Fitting an antibody to a bacterial globin domain

A protein surface that mixes acidic, basic and nonpolar groups poses a chemical problem: a binder must cover the nonpolar patches while giving polar groups new partners for the water they lose. Here that surface belonged to a globin domain-containing protein from Sulfurimonadaceae, and the binder was an antibody Fv. All structures and binding outcomes came from a predictive model, and none was measured.

Target sequence: MIPEEHFKNLQKSAPKVAENIHEITERTFTLLFDAHPELKVLFKDVSREYPREFGSAVLALSSLIDRPDKLQLFAVKFKAMHPSVSPEAFGFMFEALLRAMKQVMGLKALPKAINAWDAAITHFREHYL

Starting design: VH: EVQLQQSGAELVKPGASVKLSCTASGFTFTKYSMHWVKQRPEQGLEWIGRILPAEGDTKYDPKFQGKATITADTSSNTAYLQLSSLTSEDTAVYYCARGRLFAYWGQGTTLTVSS VL: DIVLTQSQKFMSTSVGDRVSVTCKASQNVNNELAWYQQKPGQSPKALIYSAKNRYSGVPDRFTGSGSGTDFTLTISNVQSEDLAEYFCQQLLKDPTTFGGGTKLEIK

Predicted structure:
């Protein structure tokens, strides 16, 4: 569904994102709640394992993006991780995620890799969320 | 703020074509789907199709395949609906709406097809 | 296609009343059901997504309920500005489809 060039760049960058996923996750929520402090309440009901679960979900997206049937099931589980998060709040969260990838990975974050993750996230949000 | 500004009312003859526009502001145009919806008093609201510019992806209700063509111009943040071979059945108000959930709607464009 | 039936085409009520608009789907749509308000001469305005969740800025007197095939939009403490037509929409299966609408009149 996403353009093949983005799919290839997503696959190439996934190992580097995985190496940094803990810091990317922490930075995501720092950036999100700095920009949108009112959204904190929407995340009060998440599990204690949520940071690890979120990081795993981000990585799973890269492996599932070309599997629509599995991606649809994944979307149900992803929404269940965030029982009180609105569609608008998901948008802000994904913006923060992309900014966190840029910040944490620095010079290791090629523009083509960030654009590929942006394309995958846009596809997931606009078709399933 | 999200805004969808649609082109003005059209009066056209049967057999002609028309191109309606929907210009977006307040969001990243390429990342959100843009939908087109037809409204007639007796037929209600009918989804025509949508485009997601980031993917170059279009989808149509089969009823409108061959009738409608949806395009987008990312340099002007504008989505278009082209309707061909117009008949009186195409007389309607046409709306654009943004996103998978249709959260934001344009003001509508009235199309009248008359001899 | 999934047909959405709003059995009441017209409803009449008074300020302060409680009114319920129903929407029945021809097959299961899970919670993928939205509600819209269209005032005379205006475009639709999104009220409810995922059957039960209000958009920001929508008064809390508007309540969505139901799942599967039977859905309800309830308006408590009806106000004069609630004069409008109300539509449901299913977003589970392509093509997305709309209910025929319910026109609410205020006496």
């Amino acid at each position: 569904m996403i353009p093949e060039e983005h799919f290839k760049n997503l696959q190439k960058s996934a190992p580097k994102v995985a190496e940094n996923i803990h810091e990317i996750t922490e930075r995501t929520f720092t950036l999100l709640f700095d920009a949108h402090p009112e959204l904190k309440v929407l995340f009060k009901d998440v599990s204690r394992e949520y940071p690890r679960e979120f990081g795993s979900a981000v990585l799973a997206l890269s492996s599932l993006i070309d599997r629509p049937d599995k991606l649809q099931l994944f979307a149900v589980k992803f929404k269940a991780m965030h029982p009180s998060v609105s569609p608008e709040a998901f948008g802000f969260m994904f913006e923060a995620l992309l900014r966190a990838m840029k910040q944490v990975m620095g010079l290791k974050a090629l523009p083509k890799a960030i654009n590929a993750w942006d394309a995958a996230i846009t596809h997931f949000r606009e078709h399933y969320l | 703020e999200v805004q969808l500004q649609q082109s003005g009312a059209e009066l056209v003859k049967p057999g002609a074509s028309v191109k309606l526009s929907c210009t977006a502001s307040g969001f990243t145009f390429t990342k959100y789907s843009m939908h087109w919806v037809k409204q007639r008093p007796e037929q209600g609201l009918e989804w025509i199709g949508r485009i997601l510019p980031a993917e170059g992806d279009t989808k149509y209700d089969p009823k409108f395949q061959g009738k409608a063509t949806i395009t987008a111009d990312t340099s002007s943040n504008t989505a278009y609906l082209q309707l061909s071979s117009l008949t009186s059945e195409d007389t309607a108000v046409y709306y654009c709406a943004r996103g998978r959930l249709f959260a934001y709607w344009g003001q509508g464009t009235t199309l009248t097809v008359s001899s | 296609d999934i047909v959405l039936t709003q059995s009441q085409k017209f409803m009449s009520t008074s300020v302060g009343d409680r009114v319920s608009v129903t929407c029945k789907a021809s097959q299961n749509v899970n919670n993928e059901l939205a509600w819209y308000q269209q005032k005379p001469g205006q475009s639709p305005k999104a009220l409810i997504y995922s059957a039960k969740n209000r958009y920001s800025g929508v008064p809390d007197r508007f309540t969505g309920s139901g799942s599967g095939t039977d859905f309800t939009l309830t308006i408590s403490n009806v106000q004069s500005e609630d004069l409008a037509e109300y539509f449901c929409q299913q977003l589970l299966k392509d093509p997305t489809t709309f209910g025929g609408g319910t026109k609410l009149e205020i006496k």

Binder residues are labelled HC (heavy chain) or LC (light chain), and unlabelled residues are the target's. Numbering is sequential along each chain. The starting design served as the first lead, and each round of swaps was compared with the current lead.

Round 1 tried HC Thr58Ile in CDR-H2, where the threonine had no lasting contact with the target. As modelled, the swap was a gain for binding, and it was carried forward. The isoleucine made no lasting contact either, so the contacts did not explain the gain.

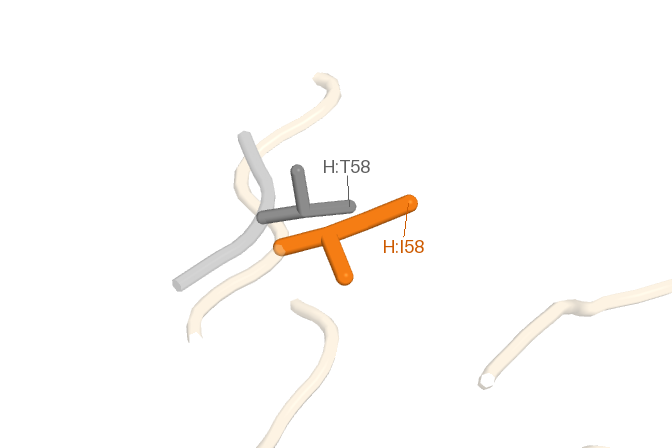
HC Thr58Ile, with the old side chain gray and the new one orange; target residues, blue in close-ups, are too distant to appear here. Only one of the repeated predictions is pictured each time, with dashes for its possible hydrogen bonds; the discussion ignores those that don't recur across predictions.

Round 2 tried HC Arg100Tyr in CDR-H3. The arginine lay against Glu126, His127, Tyr128 and Leu129, hydrogen bonding to the backbones of His127 and Leu129 and, through its own backbone, to Glu126. The swap merited a look because it greatly impaired predicted binding, and it was dropped. The variant could not be placed reliably on the target. A rigid phenol probably could not replace arginine's flexible reach and multiple hydrogen bond donors.

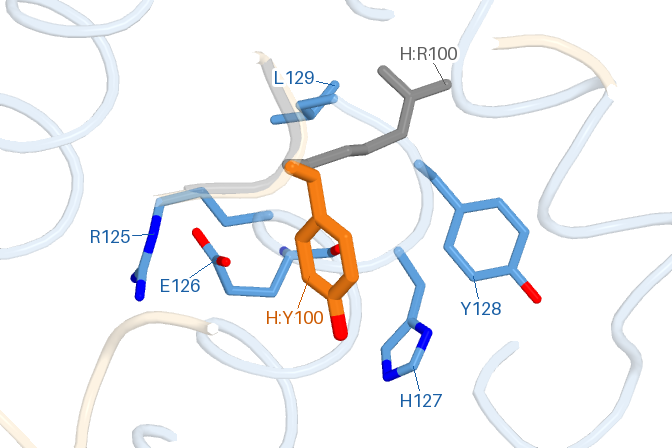
HC Arg100Tyr laid onto the earlier design's pose, beside target residues Arg125 to Leu129.

Round 3 tried HC Ser33Phe in CDR-H1, where serine hydrogen bonded to Glu126 through both backbone and side chain. The predicted change in binding was a large decrease, and the current lead stood. The binder shifted, the phenylalanine found no stable contact, and HC Arg100 lost its packing against Leu129. The bulky ring apparently did not fit this polar spot.

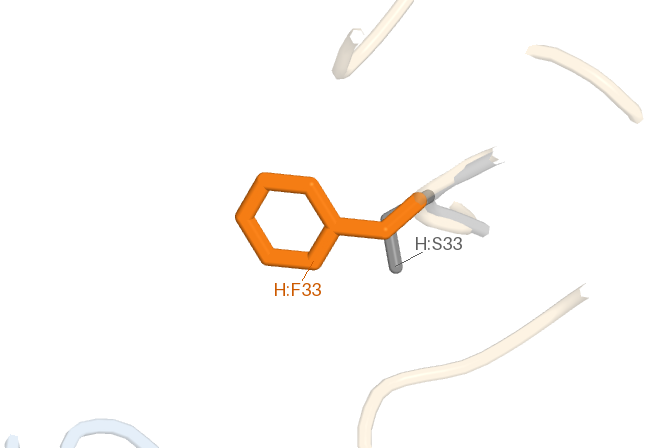
HC Ser33Phe, with the old binder laid onto the new pose and no target residue near enough to draw.

Round 4 paired HC Ser33Lys with HC Ala103Gln in CDR-H3. The serine bonded to Glu126, while the alanine had no regular partner. In the model's view, the pair was a gain for binding, and both swaps entered the current lead. The lysine kept the backbone bond, bonded to the backbone of Glu126 and rested against Glu126 and His127. The glutamine only grazed Glu88, and LC Glu32 lost its salt bridge to Lys79. A long, flexible donor may have suited HC position 33, but neither swap was tested alone.

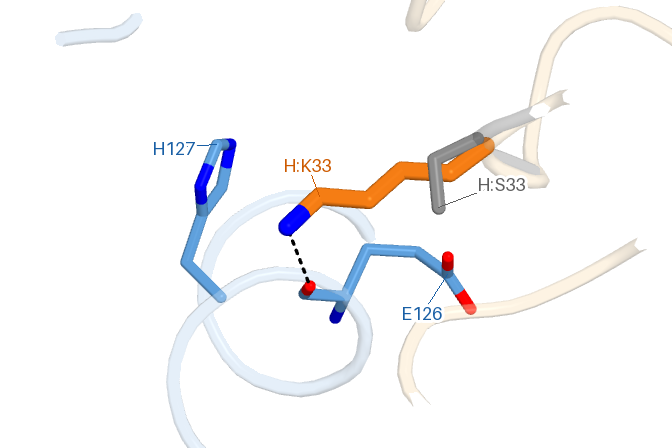
HC Ser33Lys beside target Glu126 and His127.

Round 5 tried HC Tyr32Phe in CDR-H1, where the tyrosine lay against Arg125 and Glu126. The swap was instructive because it scarcely moved predicted binding, and it was not kept. Phenylalanine made the same contacts, suggesting that the ring did the packing and the hydroxyl added little.

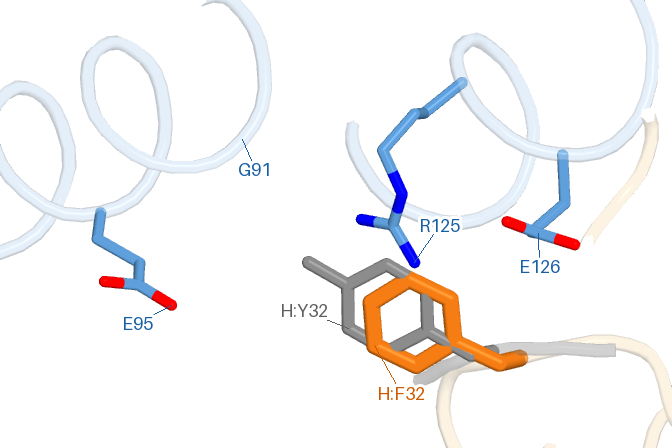
HC Tyr32Phe with target Gly91, Glu95, Arg125 and Glu126.

Round 6 combined HC Asp57Leu in CDR-H2 with HC Arg100Ser. The aspartate brushed His127, while the arginine spanned Glu126 to Leu129. The computed effect on binding was a large decrease, and both swaps were discarded. No dependable pose emerged. Serine's short reach was the likelier cause, given how much the arginine had touched, although the leucine could have contributed.

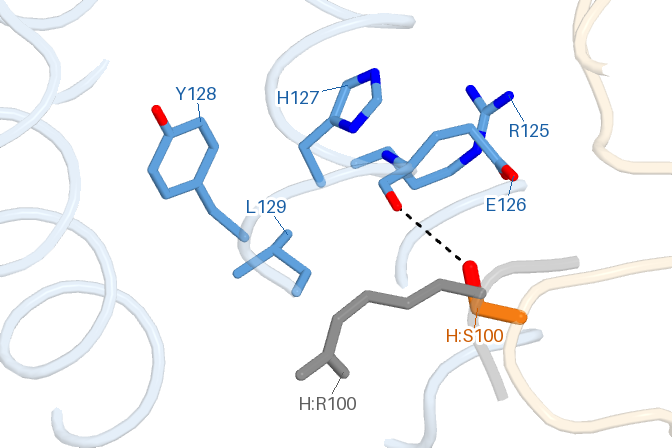
HC Arg100Ser beside target residues Arg125 to Leu129.

Round 7 tried HC Asp57Gln, removing the charge from the residue that brushed His127. As predicted by the model, this made essentially no difference to binding, so aspartate stayed. Glutamine touched His127 just as lightly, which suggested that charge mattered little at this edge of the interface.

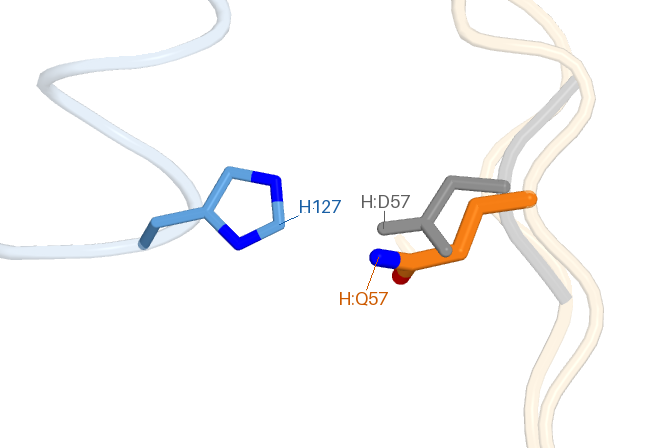
HC Asp57Gln beside target His127.

Round 8 joined HC Lys31Leu in CDR-H1 to LC Tyr49Phe in the framework. The lysine formed a salt bridge with Asp118 and bonded through its backbone to Arg125, while the tyrosine rested on Ser86 and Pro87. The pair deserved attention because it severely weakened predicted binding, and neither swap was retained. The variant's placement was uncertain. Leucine cannot pair with a carboxylate, making the salt bridge a plausible explanation, but the loss of the tyrosine hydroxyl was not tested separately.

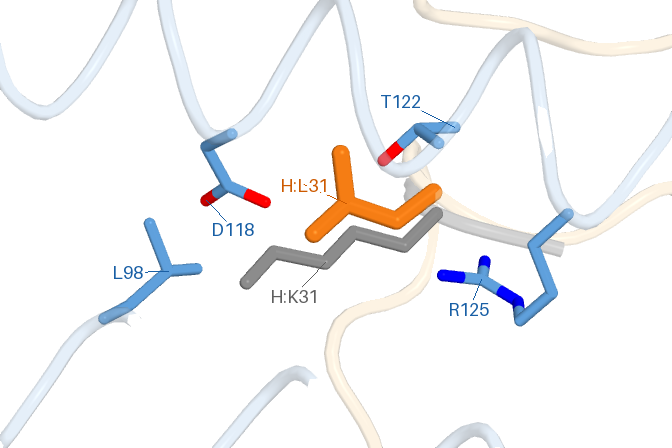
HC Lys31Leu with target Leu98, Asp118, Thr122 and Arg125.

Round 9 combined HC Tyr32Phe with HC Leu52Phe in CDR-H2. The tyrosine touched Arg125 and Glu126, and the leucine touched Glu126 and His127. The predicted change in binding was an increase, and both swaps joined the current lead. Each phenylalanine kept its predecessor's contacts, and HC Phe52 also reached Thr122. HC Lys31 gained packing against Thr122 and HC Lys33 a hydrogen bond to His127, while HC Arg100 lost its packing against Leu129. Since HC Tyr32Phe alone had been neutral, the gain probably came from the broader side chain at HC position 52 covering more of the target helix.

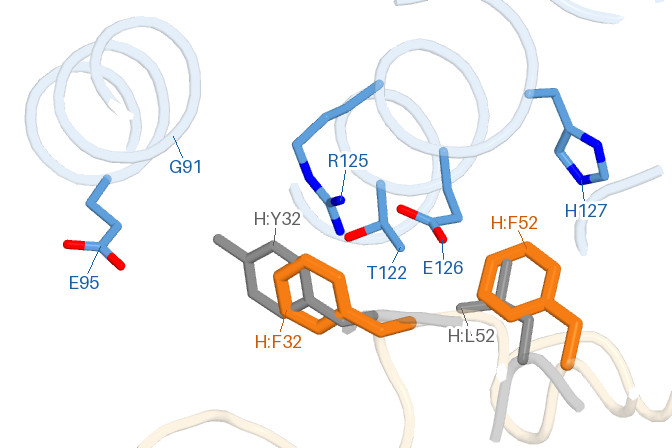
HC Leu52Phe and HC Tyr32Phe with target residues including Thr122, Arg125, Glu126 and His127.

Round 10 paired HC Lys33Arg with HC Arg100Glu. The lysine bonded to Glu126 and His127; the arginine lay along Glu126 to Tyr128 and bonded to the Leu129 backbone, close to the like charge of Lys79. By the model's reckoning, the pair was a heavy loss for binding, and it was rejected. No reliable pose was found. Any attraction between glutamate and Lys79 was probably outweighed by the loss of the donors at HC position 100, though the other swap might also have hurt.

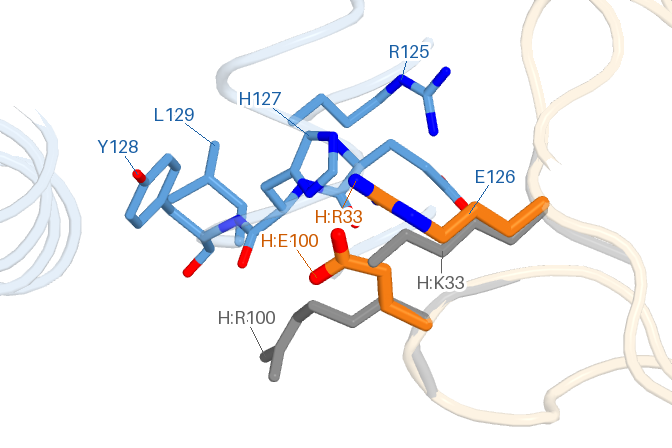
HC Arg100Glu and HC Lys33Arg laid onto the earlier design's pose, beside target residues Arg125 to Leu129.

Round 11 tried HC Arg100Asn alone, replacing the same arginine along Glu126 to Leu129. The swap was worth examining because it impaired predicted binding, and the current lead remained. Asparagine kept the backbone bond and packing at Glu126 and bonded to that residue's backbone, but the contacts with His127, Tyr128 and Leu129 disappeared. The amide seemed able to supply a donor but too short to span the segment.

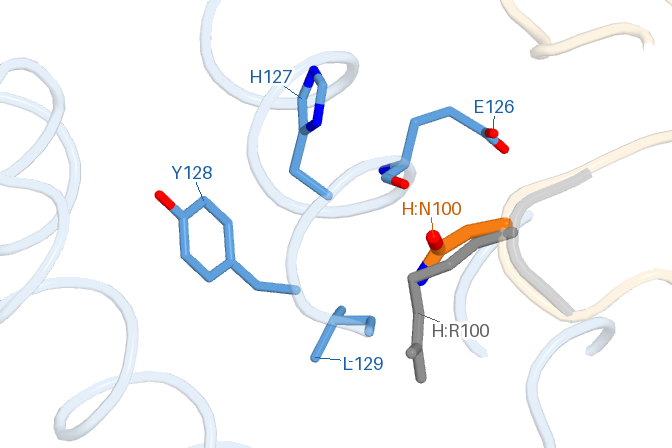
HC Arg100Asn beside target Glu126, His127, Tyr128 and Leu129.

Round 12 combined HC Arg100Phe with HC Gln103His. In the current lead, the arginine engaged the target's last four residues and the glutamine hydrogen bonded to Glu88. The modelled change in binding was a steep decrease, and neither swap was kept. Phenylalanine preserved the backbone bond to Glu126 and lay against Glu126 and Leu129, but made no hydrogen bond to Leu129. Histidine only skimmed Glu88. Either missing bond could have contributed, and aromatic packing evidently did not compensate.

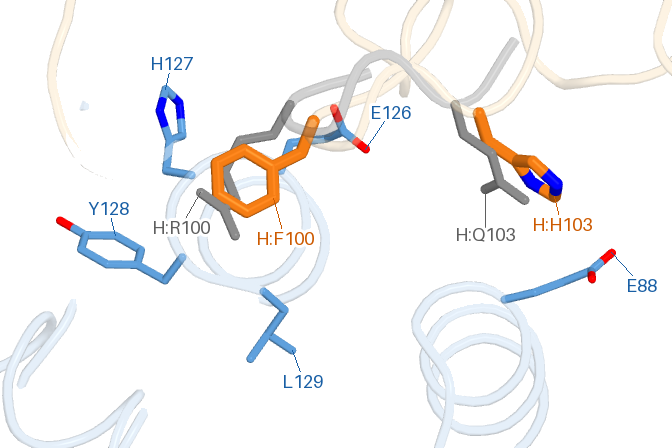
HC Arg100Phe and HC Gln103His with target Glu88 and Glu126 to Leu129.

Round 13 paired HC Lys33Asn with HC Ala54Ile in CDR-H2. The lysine engaged both Glu126 and His127, while the alanine grazed Pro3. As computed, the pair was a loss for binding and was set aside. Asparagine still bonded to and lay against Glu126 but missed His127, and isoleucine made only glancing contact with Thr122. Shorter reach at HC position 33 was a reasonable explanation, although the added bulk of isoleucine could not be excluded.

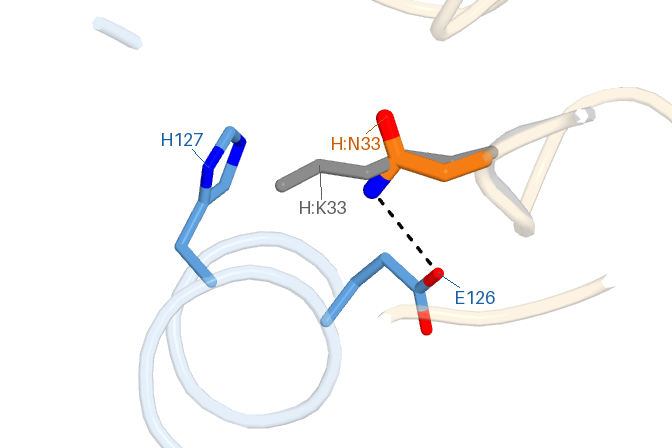
HC Lys33Asn beside target Glu126 and His127.

Round 14 combined HC Phe52Thr with HC Asp57Asn. The ring covered Thr122, Glu126 and His127, whereas the aspartate by now had no persistent contact. The pair was informative because it sharply reduced predicted binding, leaving the current lead in place. Threonine hardly reached His127, asparagine found no steady partner, and HC Lys33 lost its bond to the Glu126 backbone. Removing the ring probably cost both direct packing and support for that lysine, though the swaps were not separated.

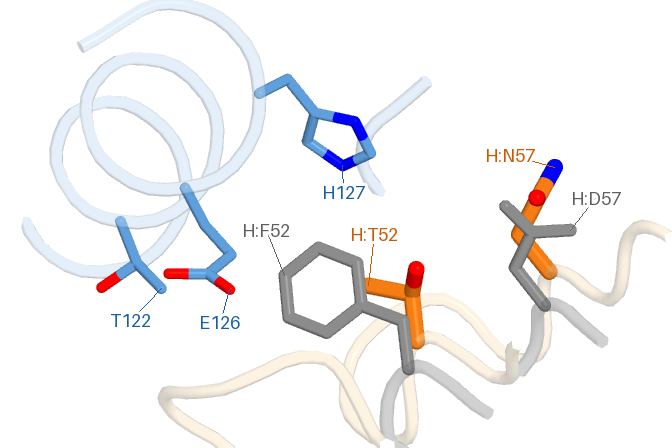
HC Phe52Thr and HC Asp57Asn with target Thr122, Glu126 and His127.

Round 15 tried HC Leu101Gly and HC Tyr104Phe, both in CDR-H3. The leucine sat against Pro87, and the tyrosine lightly touched Glu88. The expected change in binding was a decrease, and the pair was dropped. Glycine lost the Pro87 contact, and HC Arg100 lost its backbone bond to Glu126. In exchange, HC Phe104 packed against Glu88, HC Arg100 against Leu129, LC Glu32 regained its salt bridge to Lys79, and LC Tyr49 bonded to the Ser84 backbone. These additions apparently could not offset the lost contacts and, perhaps, a looser loop.

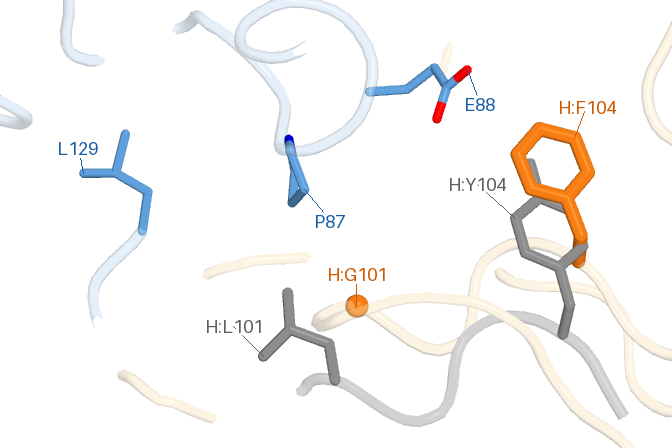
HC Leu101Gly and HC Tyr104Phe with target Pro87, Glu88 and Leu129.

The best design overall was the lead from round 9, carrying the HC swaps Tyr32Phe, Ser33Lys, Leu52Phe, Thr58Ile and Ala103Gln. Its predicted binding was far better than that of the start, and its interface was modelled with confidence.

Final design: VH: EVQLQQSGAELVKPGASVKLSCTASGFTFTKFKMHWVKQRPEQGLEWIGRIFPAEGDIKYDPKFQGKATITADTSSNTAYLQLSSLTSEDTAVYYCARGRLFQYWGQGTTLTVSS VL: DIVLTQSQKFMSTSVGDRVSVTCKASQNVNNELAWYQQKPGQSPKALIYSAKNRYSGVPDRFTGSGSGTDFTLTISNVQSEDLAEYFCQQLLKDPTTFGGGTKLEIK

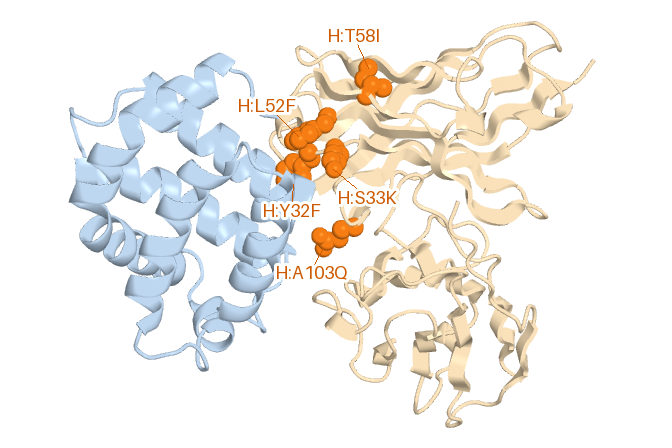
The whole final complex, with the target pale blue, the binder pale orange and the side chains that differ from the start as orange spheres.

The predictions favored a binder whose heavy chain gripped the target's last helix and chain end, centered on Glu126 and His127. They preferred long, positively charged hydrogen bond donors, arginine at HC position 100 and lysine at HC position 33, together with a broad aromatic ring at HC position 52. Either tyrosine or phenylalanine served at HC position 32. Paired swaps gave less direct support for HC Lys31 opposite Asp118, nonpolar HC Leu101 against Pro87 and polar HC Gln103 beside Glu88. HC Glu55 bonded to His123 and His127 but was never varied, and LC Tyr49, against Pro87, was never changed alone.

The changes to avoid, by these predictions, were replacing HC Arg100 despite its nearness to Lys79, putting a bulky ring at HC position 33 and, less certainly, shortening the side chains at HC positions 33, 52 and 101 or removing the charge of HC Lys31. Overall, the model favored side chains long enough to reach the target's backbone with hydrogen bonds, backed by close packing along the helix.